Side-chain swaps in a nanobody against a putative N-acetyltransferase

The target was a putative N-acetyltransferase from unclassified Methanothrix: MTPCSREFSVRQARLSDLPSLMEIEAQCFPEETAFPQGMFVFLIRNARTLVAFKHTGELAGFIIGYPSGRTGIIYTLDVAPIFRRRGLATLLLSSLEVELGRCGARRFRLEAARDDPVARHLYRQAGYVEKEALRDYYGPGRWAVRMWKEALP

The starting nanobody, numbered sequentially along its chain, was: QVQLVETGGGLVQPGGSLRLSCTASGFTIEDYIMNWVRQAPGKGLEWLSGIFNEFGFIYYADSVKGRFTISRDNAKNTLYLQMNSLQPDDTAVYFCAKQPPFRPSLWGRETEVIWGQGTQVTVSS

This is the structural model for those sequences.
Amino acid sequence: MTPCSREFSVRQARLSDLPSLMEIEAQCFPEETAFPQGMFVFLIRNARTLVAFKHTGELAGFIIGYPSGRTGIIYTLDVAPIFRRRGLATLLLSSLEVELGRCGARRFRLEAARDDPVARHLYRQAGYVEKEALRDYYGPGRWAVRMWKEALP
Amino acid sequence: QVQLVETGGGLVQPGGSLRLSCTASGFTIEDYIMNWVRQAPGKGLEWLSGIFNEFGFIYYADSVKGRFTISRDNAKNTLYLQMNSLQPDDTAVYFCAKQPPFRPSLWGRETEVIWGQGTQVTVSS
Repeated sequence: MTPCSREFSVRQARLSDLPSLMEIEAQCFPEETAFPQGMFVFLIRNARTLVAFKHTGELAGFIIGYPSGRTGIIYTLDVAPIFRRRGLATLLLSSLEVELGRCGARRFRLEAARDDPVARHLYRQAGYVEKEALRDYYGPGRWAVRMWKEALP
Repeated sequence: QVQLVETGGGLVQPGGSLRLSCTASGFTIEDYIMNWVRQAPGKGLEWLSGIFNEFGFIYYADSVKGRFTISRDNAKNTLYLQMNSLQPDDTAVYFCAKQPPFRPSLWGRETEVIWGQGTQVTVSS
């Protein structure tokens, strides 16, 4: 096995990462749904924002979550297209779960598009269980599933 | 039916204040990222501020930080933008926008932002 941790590392985001985060966001989401700069500044300062990077310094992806009481909530997970299918999503997710657990989370929650079988499969493999359907969450007819995972000390 | 209706725009002198309202129907605003976005004539969209319910977090664009204040009244299902110290370059159509708060989609699966029809703000002498 060639785990992506040999090629990539994970750390907390810094404000200096902002141009790279916005570039990755633009590669992942259309302009009208992409998070704006002010939101990223807030999330870097106030949420748990982790970046995956090559040892040469290039950022490959990021994940954002927040410890809401005993629930760790995953906001977004972005992997730049050229770095996909290398285990980065799994690496970022597990790293964030560790971080949220250190902040007191006893369980994790996320939402994925019901019509996104790739994301749903990844989260099931990571131990998430689908629990609730959320009508029209992503737009008319575009449902989400809410998924949960218990954190273990 | 999901609908956003902005009100409160108008003509104001430089240095003046306005309060915009955005009343939502067909969904509960506290479940989503709610944003104020403006478009000046001939310009692209400028995302000004947003509020996200579960954590109470608020962001502001640098261009409006310290002058504009976003807030909401969940009982009235209404989003507000208090705009102070208005200047001519704040002249724009102002929209509220509903955005899903959580998108751990790996591959940029399409999400939908729902827009209001906008309210005109004009700052001139």

All structures and binding outcomes described here were computed, and none was measured.

(1) The first variant combined p.Pro100Ala and p.Pro104Ala in CDR3. Pro100 had rested against target Tyr137 and Tyr138, and Pro104 against target Leu110, Glu111 and Tyr123. The predicted effect was much stronger binding. Ala100 kept both tyrosine contacts, while Ala104 gained a backbone-to-backbone hydrogen bond with target Glu111, and binder Ser105 bonded to the backbone of target Ala113. Alanine has the backbone NH that proline lacks, which may have let the loop pair with the target strand, although neither swap was tested alone. Both were carried forward in the current lead.

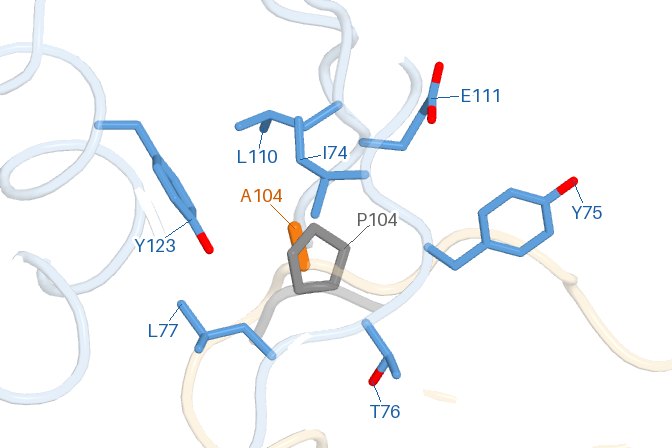
The p.Pro104Ala swap, with the old side chain gray, the new one orange, and target residues including Leu110, Glu111 and Tyr123 blue. Each close-up shows one of several predicted models, with close polar atoms joined by dashes; the description keeps to bonds found in a majority of the models.

(2) Next, p.Ala104Ile replaced the alanine that lay against target Leu110 and Tyr123 and bonded to Glu111. The computed outcome was a large loss of binding. Isoleucine only grazed the target, and the backbone bonds to target Glu111, Tyr123 and Ala113 disappeared. Its branched side chain probably did not fit, displacing this stretch of loop.

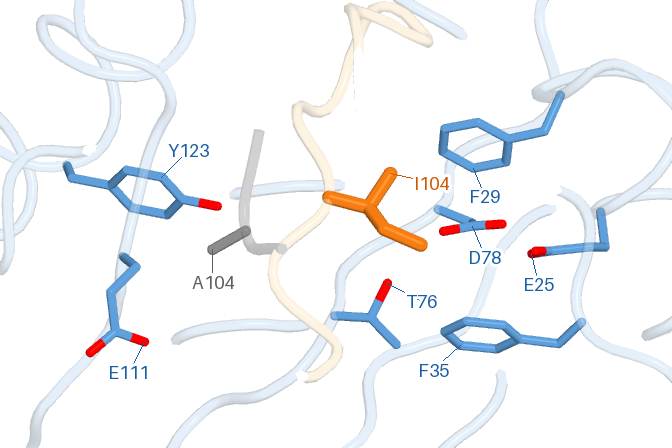
The p.Ala104Ile swap near target Phe29, Thr76, Glu111 and Tyr123.

(3) The swap p.Ser105Met changed the serine that bonded to the backbone of target Ala113. Given this swap, the variant was expected to fall short of the current lead in binding. Methionine lost the bond and merely brushed target Leu77, Asp116, Ala119 and Tyr123, suggesting that a small polar residue suited the site better.

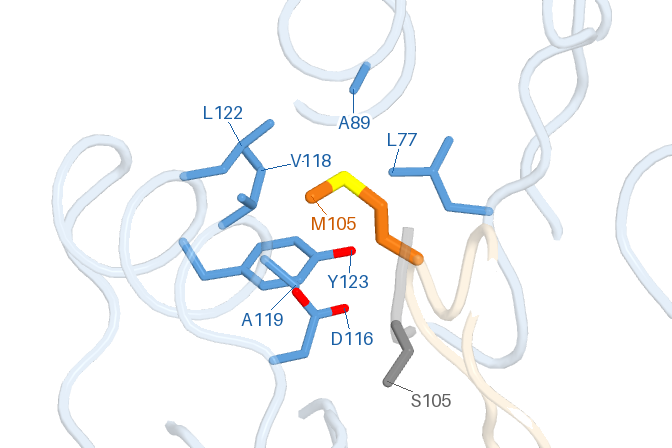
The p.Ser105Met swap among target Leu77, Asp116, Ala119 and Tyr123.

(4) This variant paired p.Phe55Val with p.Ser105Trp. In CDR2, Phe55 had touched target Phe42, Asn46, Tyr66 and Tyr75, while Ser105 bonded to target Ala113. The modelled effect was much weaker binding. Valine retained only the tyrosine contacts. Tryptophan reached target Leu77, Val79, Arg84 and Ala89, but the Ala113 bond vanished, as did the bond from binder Ala104 to target Tyr123. Bulk at 105 may have disturbed the loop, though the smaller residue at 55 could also have contributed.

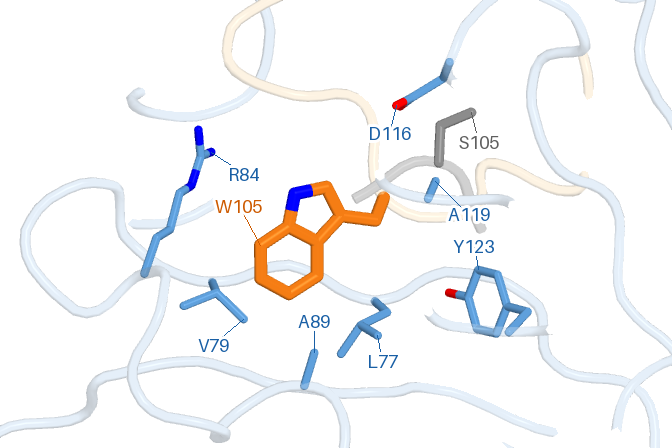
The p.Ser105Trp swap beside target Leu77, Val79, Arg84 and Ala89.

(5) The swaps p.Arg103Leu and p.Val113Tyr came together. Arg103 had formed salt bridges with target Glu25 and Asp78, lain against Phe29 and Phe35, and hydrogen-bonded to Thr33, Tyr75 and Thr76. Binder Val113 had touched target Thr33. The predicted outcome was a large loss of binding. Leu103 made only glancing contacts, whereas Tyr113 kept target Thr33 and added Glu32. Removing a positive charge from an acidic site seemed the likelier cause, but the swaps were not separated.

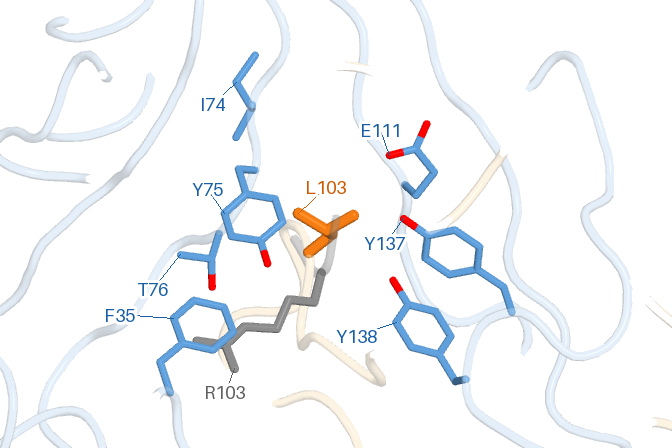
The p.Arg103Leu swap near target Phe35, Tyr75, Thr76 and Tyr138.

(6) With p.Phe102Tyr, a hydroxyl was added to a ring that sat against target Ile73, Tyr75 and Glu111. The variant was expected to surpass the current lead in binding. Tyrosine preserved those contacts and the backbone bond to target Tyr138, and binder Glu54 gained a hydrogen bond to target Tyr75. The hydroxyl showed no bond of its own, so it may have helped indirectly in these partly polar surroundings. This variant became the current lead.

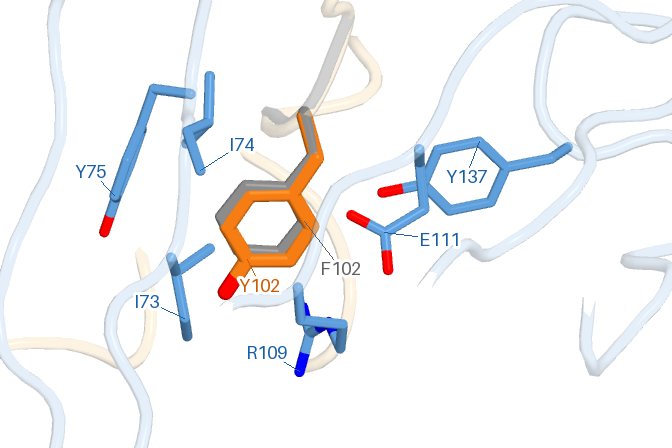
The p.Phe102Tyr swap beside target Ile73, Tyr75 and Glu111.

(7) The pair p.Phe55Pro and p.Tyr102His altered two aromatic residues, the first touching target Phe42, Asn46, Tyr66 and Tyr75, the second target Ile73, Tyr75 and Glu111. Binding was predicted to get weaker. Proline kept only Tyr66, and histidine hydrogen-bonded to Glu111 but lost Ile73. Reduced hydrophobic contact at either position could have outweighed the new bond.

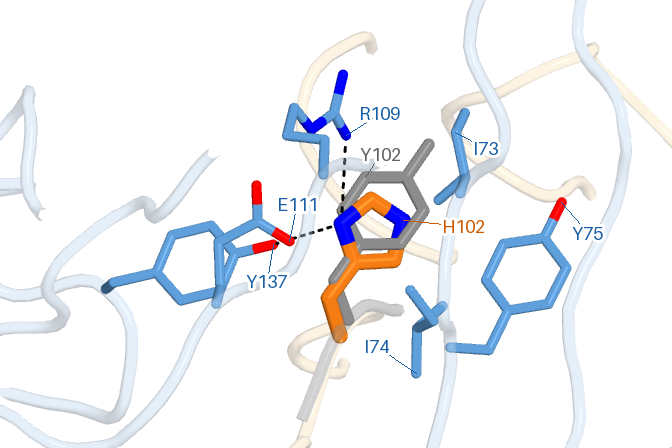
The p.Tyr102His swap beside target Ile73, Tyr75 and Glu111.

(8) The next variant joined p.Asn53Pro to p.Thr111Ile. Binder Asn53 had no lasting contact with the target, and Thr111 touched target Tyr138. The computed outcome was a gain in binding. Ile111 added target Phe29 and Thr33, with a backbone hydrogen bond to the latter. Pro53 still made no steady contact, but binder Phe52 gained target Met39, Phe42 and Leu43 as binder Phe55 lost Phe42, Asn46 and Tyr66. Better hydrophobic packing at 111, a reshaped CDR2, or both could have been responsible. Both swaps entered the current lead.

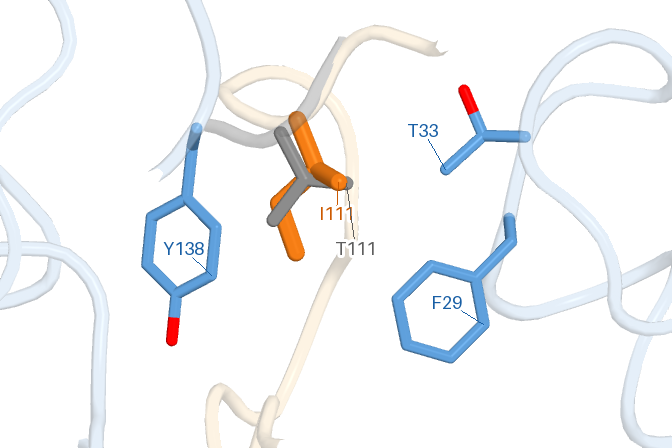
The p.Thr111Ile swap with target Phe29, Thr33 and Tyr138.

(9) Then p.Ile111Tyr replaced the isoleucine lying against target Phe29, Thr33 and Tyr138. Given this swap, the variant was expected to bind less well than the current lead. Tyrosine kept Phe29 and Tyr138 but lost Thr33, and binder Arg103 lost its contact with target Tyr138. The large polar ring perhaps fitted less comfortably than an aliphatic side chain.

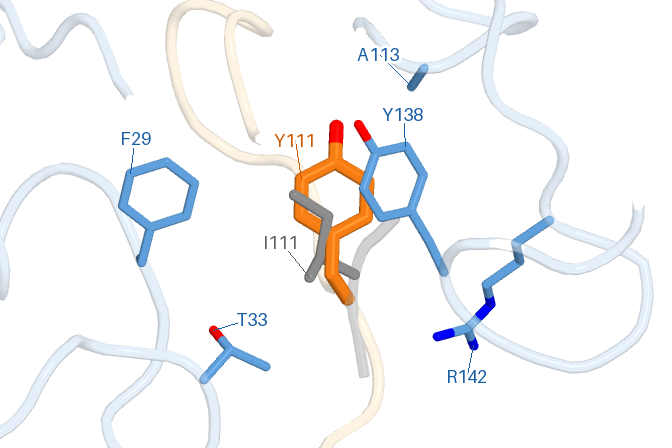
The p.Ile111Tyr swap near target Phe29, Thr33, Tyr138 and Arg142.

(10) The swaps p.Ile58Lys and p.Arg109Ser changed binder residues that only skimmed target Phe42 and Arg142, respectively. The predicted effect was weaker binding. Both replacements made the same faint contacts, and binder Ile111 lost its backbone bond to target Thr33. These small changes did not clearly explain the result.

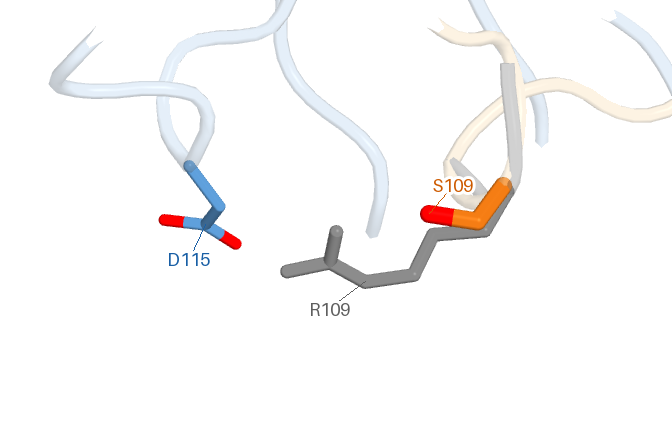
The p.Arg109Ser swap with target Asp115.

(11) This variant carried p.Trp107Asn and p.Ile111Leu. Trp107 had lightly touched target Cys28, Arg84 and Asp116, while Ile111 contacted target Phe29, Thr33 and Tyr138. The modelled outcome was no real change in binding. Asn107 remained loosely engaged, and Leu111 kept both aromatic partners but lost Thr33, which binder Val113 now touched. Leucine seemed an adequate aliphatic substitute, but the current lead was retained.

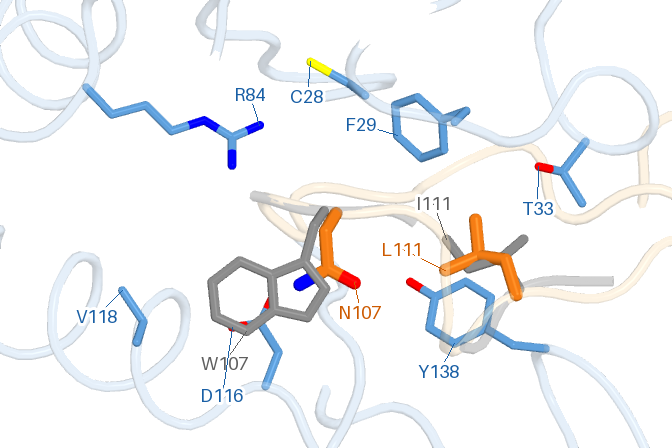
The p.Trp107Asn and p.Ile111Leu swaps near target Cys28, Phe29, Thr33, Asp116 and Tyr138.

(12) On its own, p.Trp107Thr replaced the same tryptophan bordering target Cys28, Arg84 and Asp116. The variant was expected to roughly equal the current lead in binding. Threonine brushed those residues and target Phe29, while the bond from binder Ile111 to target Thr33 was lost. Apparently neither the large ring nor that bond was essential. The swap was not carried forward.

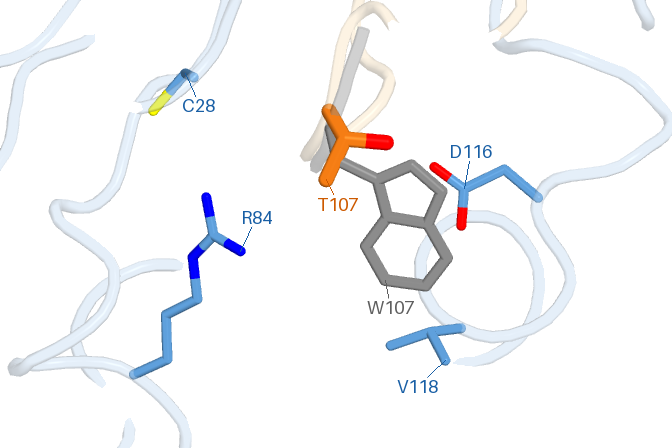
The p.Trp107Thr swap with target Cys28, Arg84, Asp116 and Val118.

(13) With p.Phe52Tyr, a hydroxyl was added to a ring that sat against target Met39, Phe42, Leu43 and Tyr75. Binding was predicted to get much weaker. Tyrosine held on to Met39 alone. This largely hydrophobic patch probably offered the hydroxyl neither room nor a well-placed bonding partner.

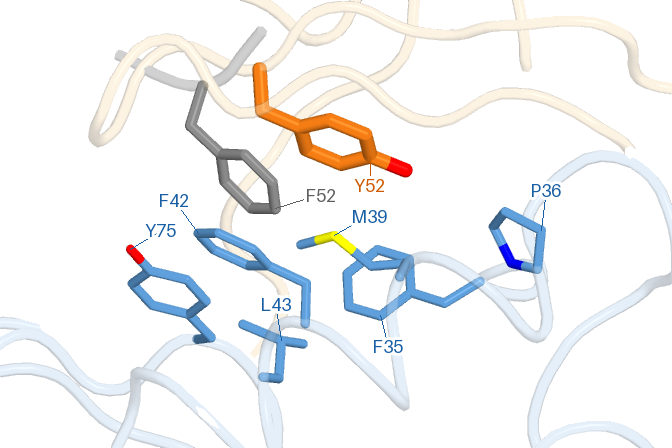
The p.Phe52Tyr swap among target Met39, Phe42, Leu43 and Tyr75.

(14) The swaps p.Phe57Glu and p.Pro101Val were made together. Phe57 had rested on target Phe42 and Tyr66, and Pro101 had grazed target Phe35, Tyr75 and Tyr137. The computed outcome was a large loss of binding. Glu57 kept both partners and hydrogen-bonded to Tyr66, while Val101 settled against target Tyr75. Binder Glu54, however, left target Tyr66 and Tyr75 for a salt bridge with target Arg109. Burying a charge on an aromatic surface may have been costly, as may losing proline's rigidity.

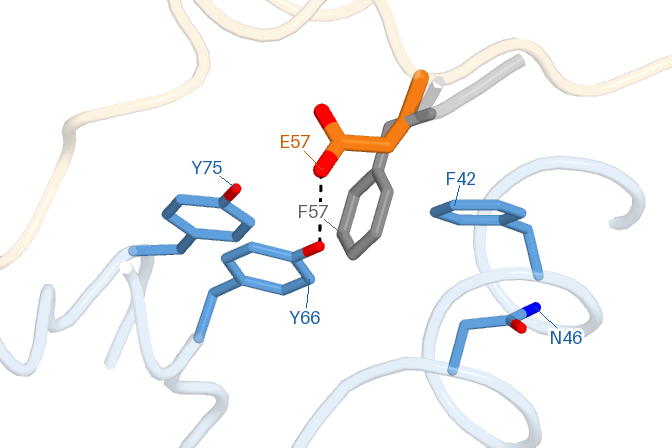
The p.Phe57Glu swap with target Phe42, Asn46, Tyr66 and Tyr75.

(15) Another variant combined p.Tyr32Arg in CDR1 with p.Leu106Ile. Tyr32 had touched target Tyr137. Leu106 had nestled against target Leu77, Val118 and Ala119, with backbone bonds to target Arg84 and Asp116. The variant was expected to fall far short of the current lead in binding. Arg32 still touched Tyr137, but Ile106 lost both bonds and its close packing. Branching nearer the backbone may have unseated the loop, though a cost from Arg32 could not be excluded.

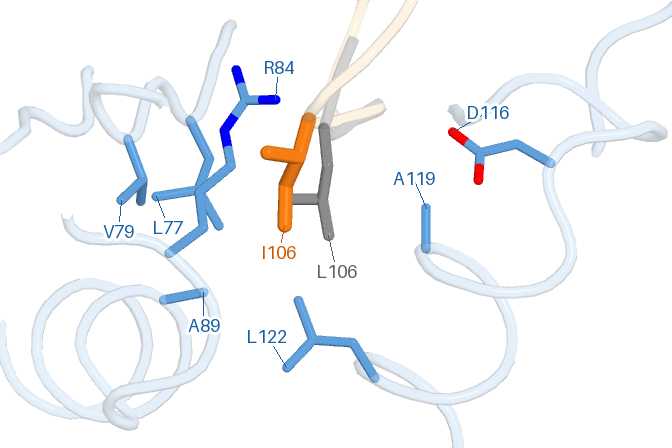
The p.Leu106Ile swap near target Leu77, Arg84, Asp116 and Ala119.

The best design overall was variant 8, which carried p.Asn53Pro, p.Pro100Ala, p.Phe102Tyr, p.Pro104Ala and p.Thr111Ile. Its interface was modelled with confidence, and it was predicted to bind far better than the starting nanobody.

Its sequence was: QVQLVETGGGLVQPGGSLRLSCTASGFTIEDYIMNWVRQAPGKGLEWLSGIFPEFGFIYYADSVKGRFTISRDNAKNTLYLQMNSLQPDDTAVYFCAKQAPYRASLWGREIEVIWGQGTQVTVSS

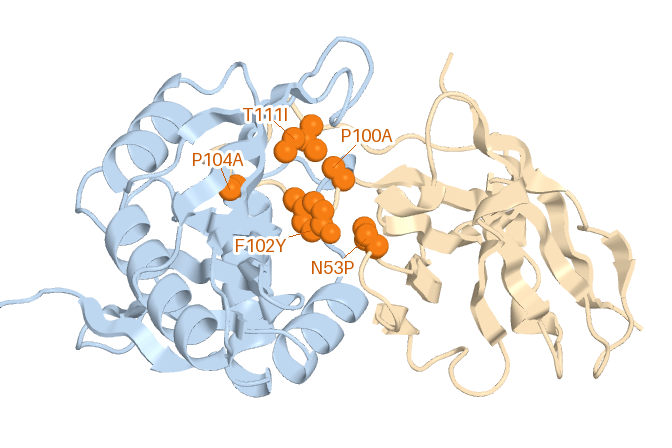
The whole final complex, with the target pale blue, the binder pale orange, and side chains that differ from the start as orange spheres.

The predictions favored a binder anchored by closely fitting CDR3 residues. These were tyrosine at 102 against the target's strands, arginine at 103 facing target Glu25, alanine at 104 pairing its backbone with target Glu111, serine at 105 bonding to target Ala113, and leucine at 106 against target Leu77, Val118 and Ala119. They also favored an aliphatic residue at binder position 111, touching target Phe29 and Tyr138, and phenylalanines at CDR2 positions 52 and 57, covering the hydrophobic surface around target Phe42. The preferences at 57, 103 and 106 rested on paired swaps and were less certain, while position 107 tolerated smaller polar residues.

The changes to avoid, by these predictions, were bulk at 104 or 105 and tyrosine at 52 or 111, and probably also losing the charge at 103, adding one at 57, or branching close to the backbone at 106.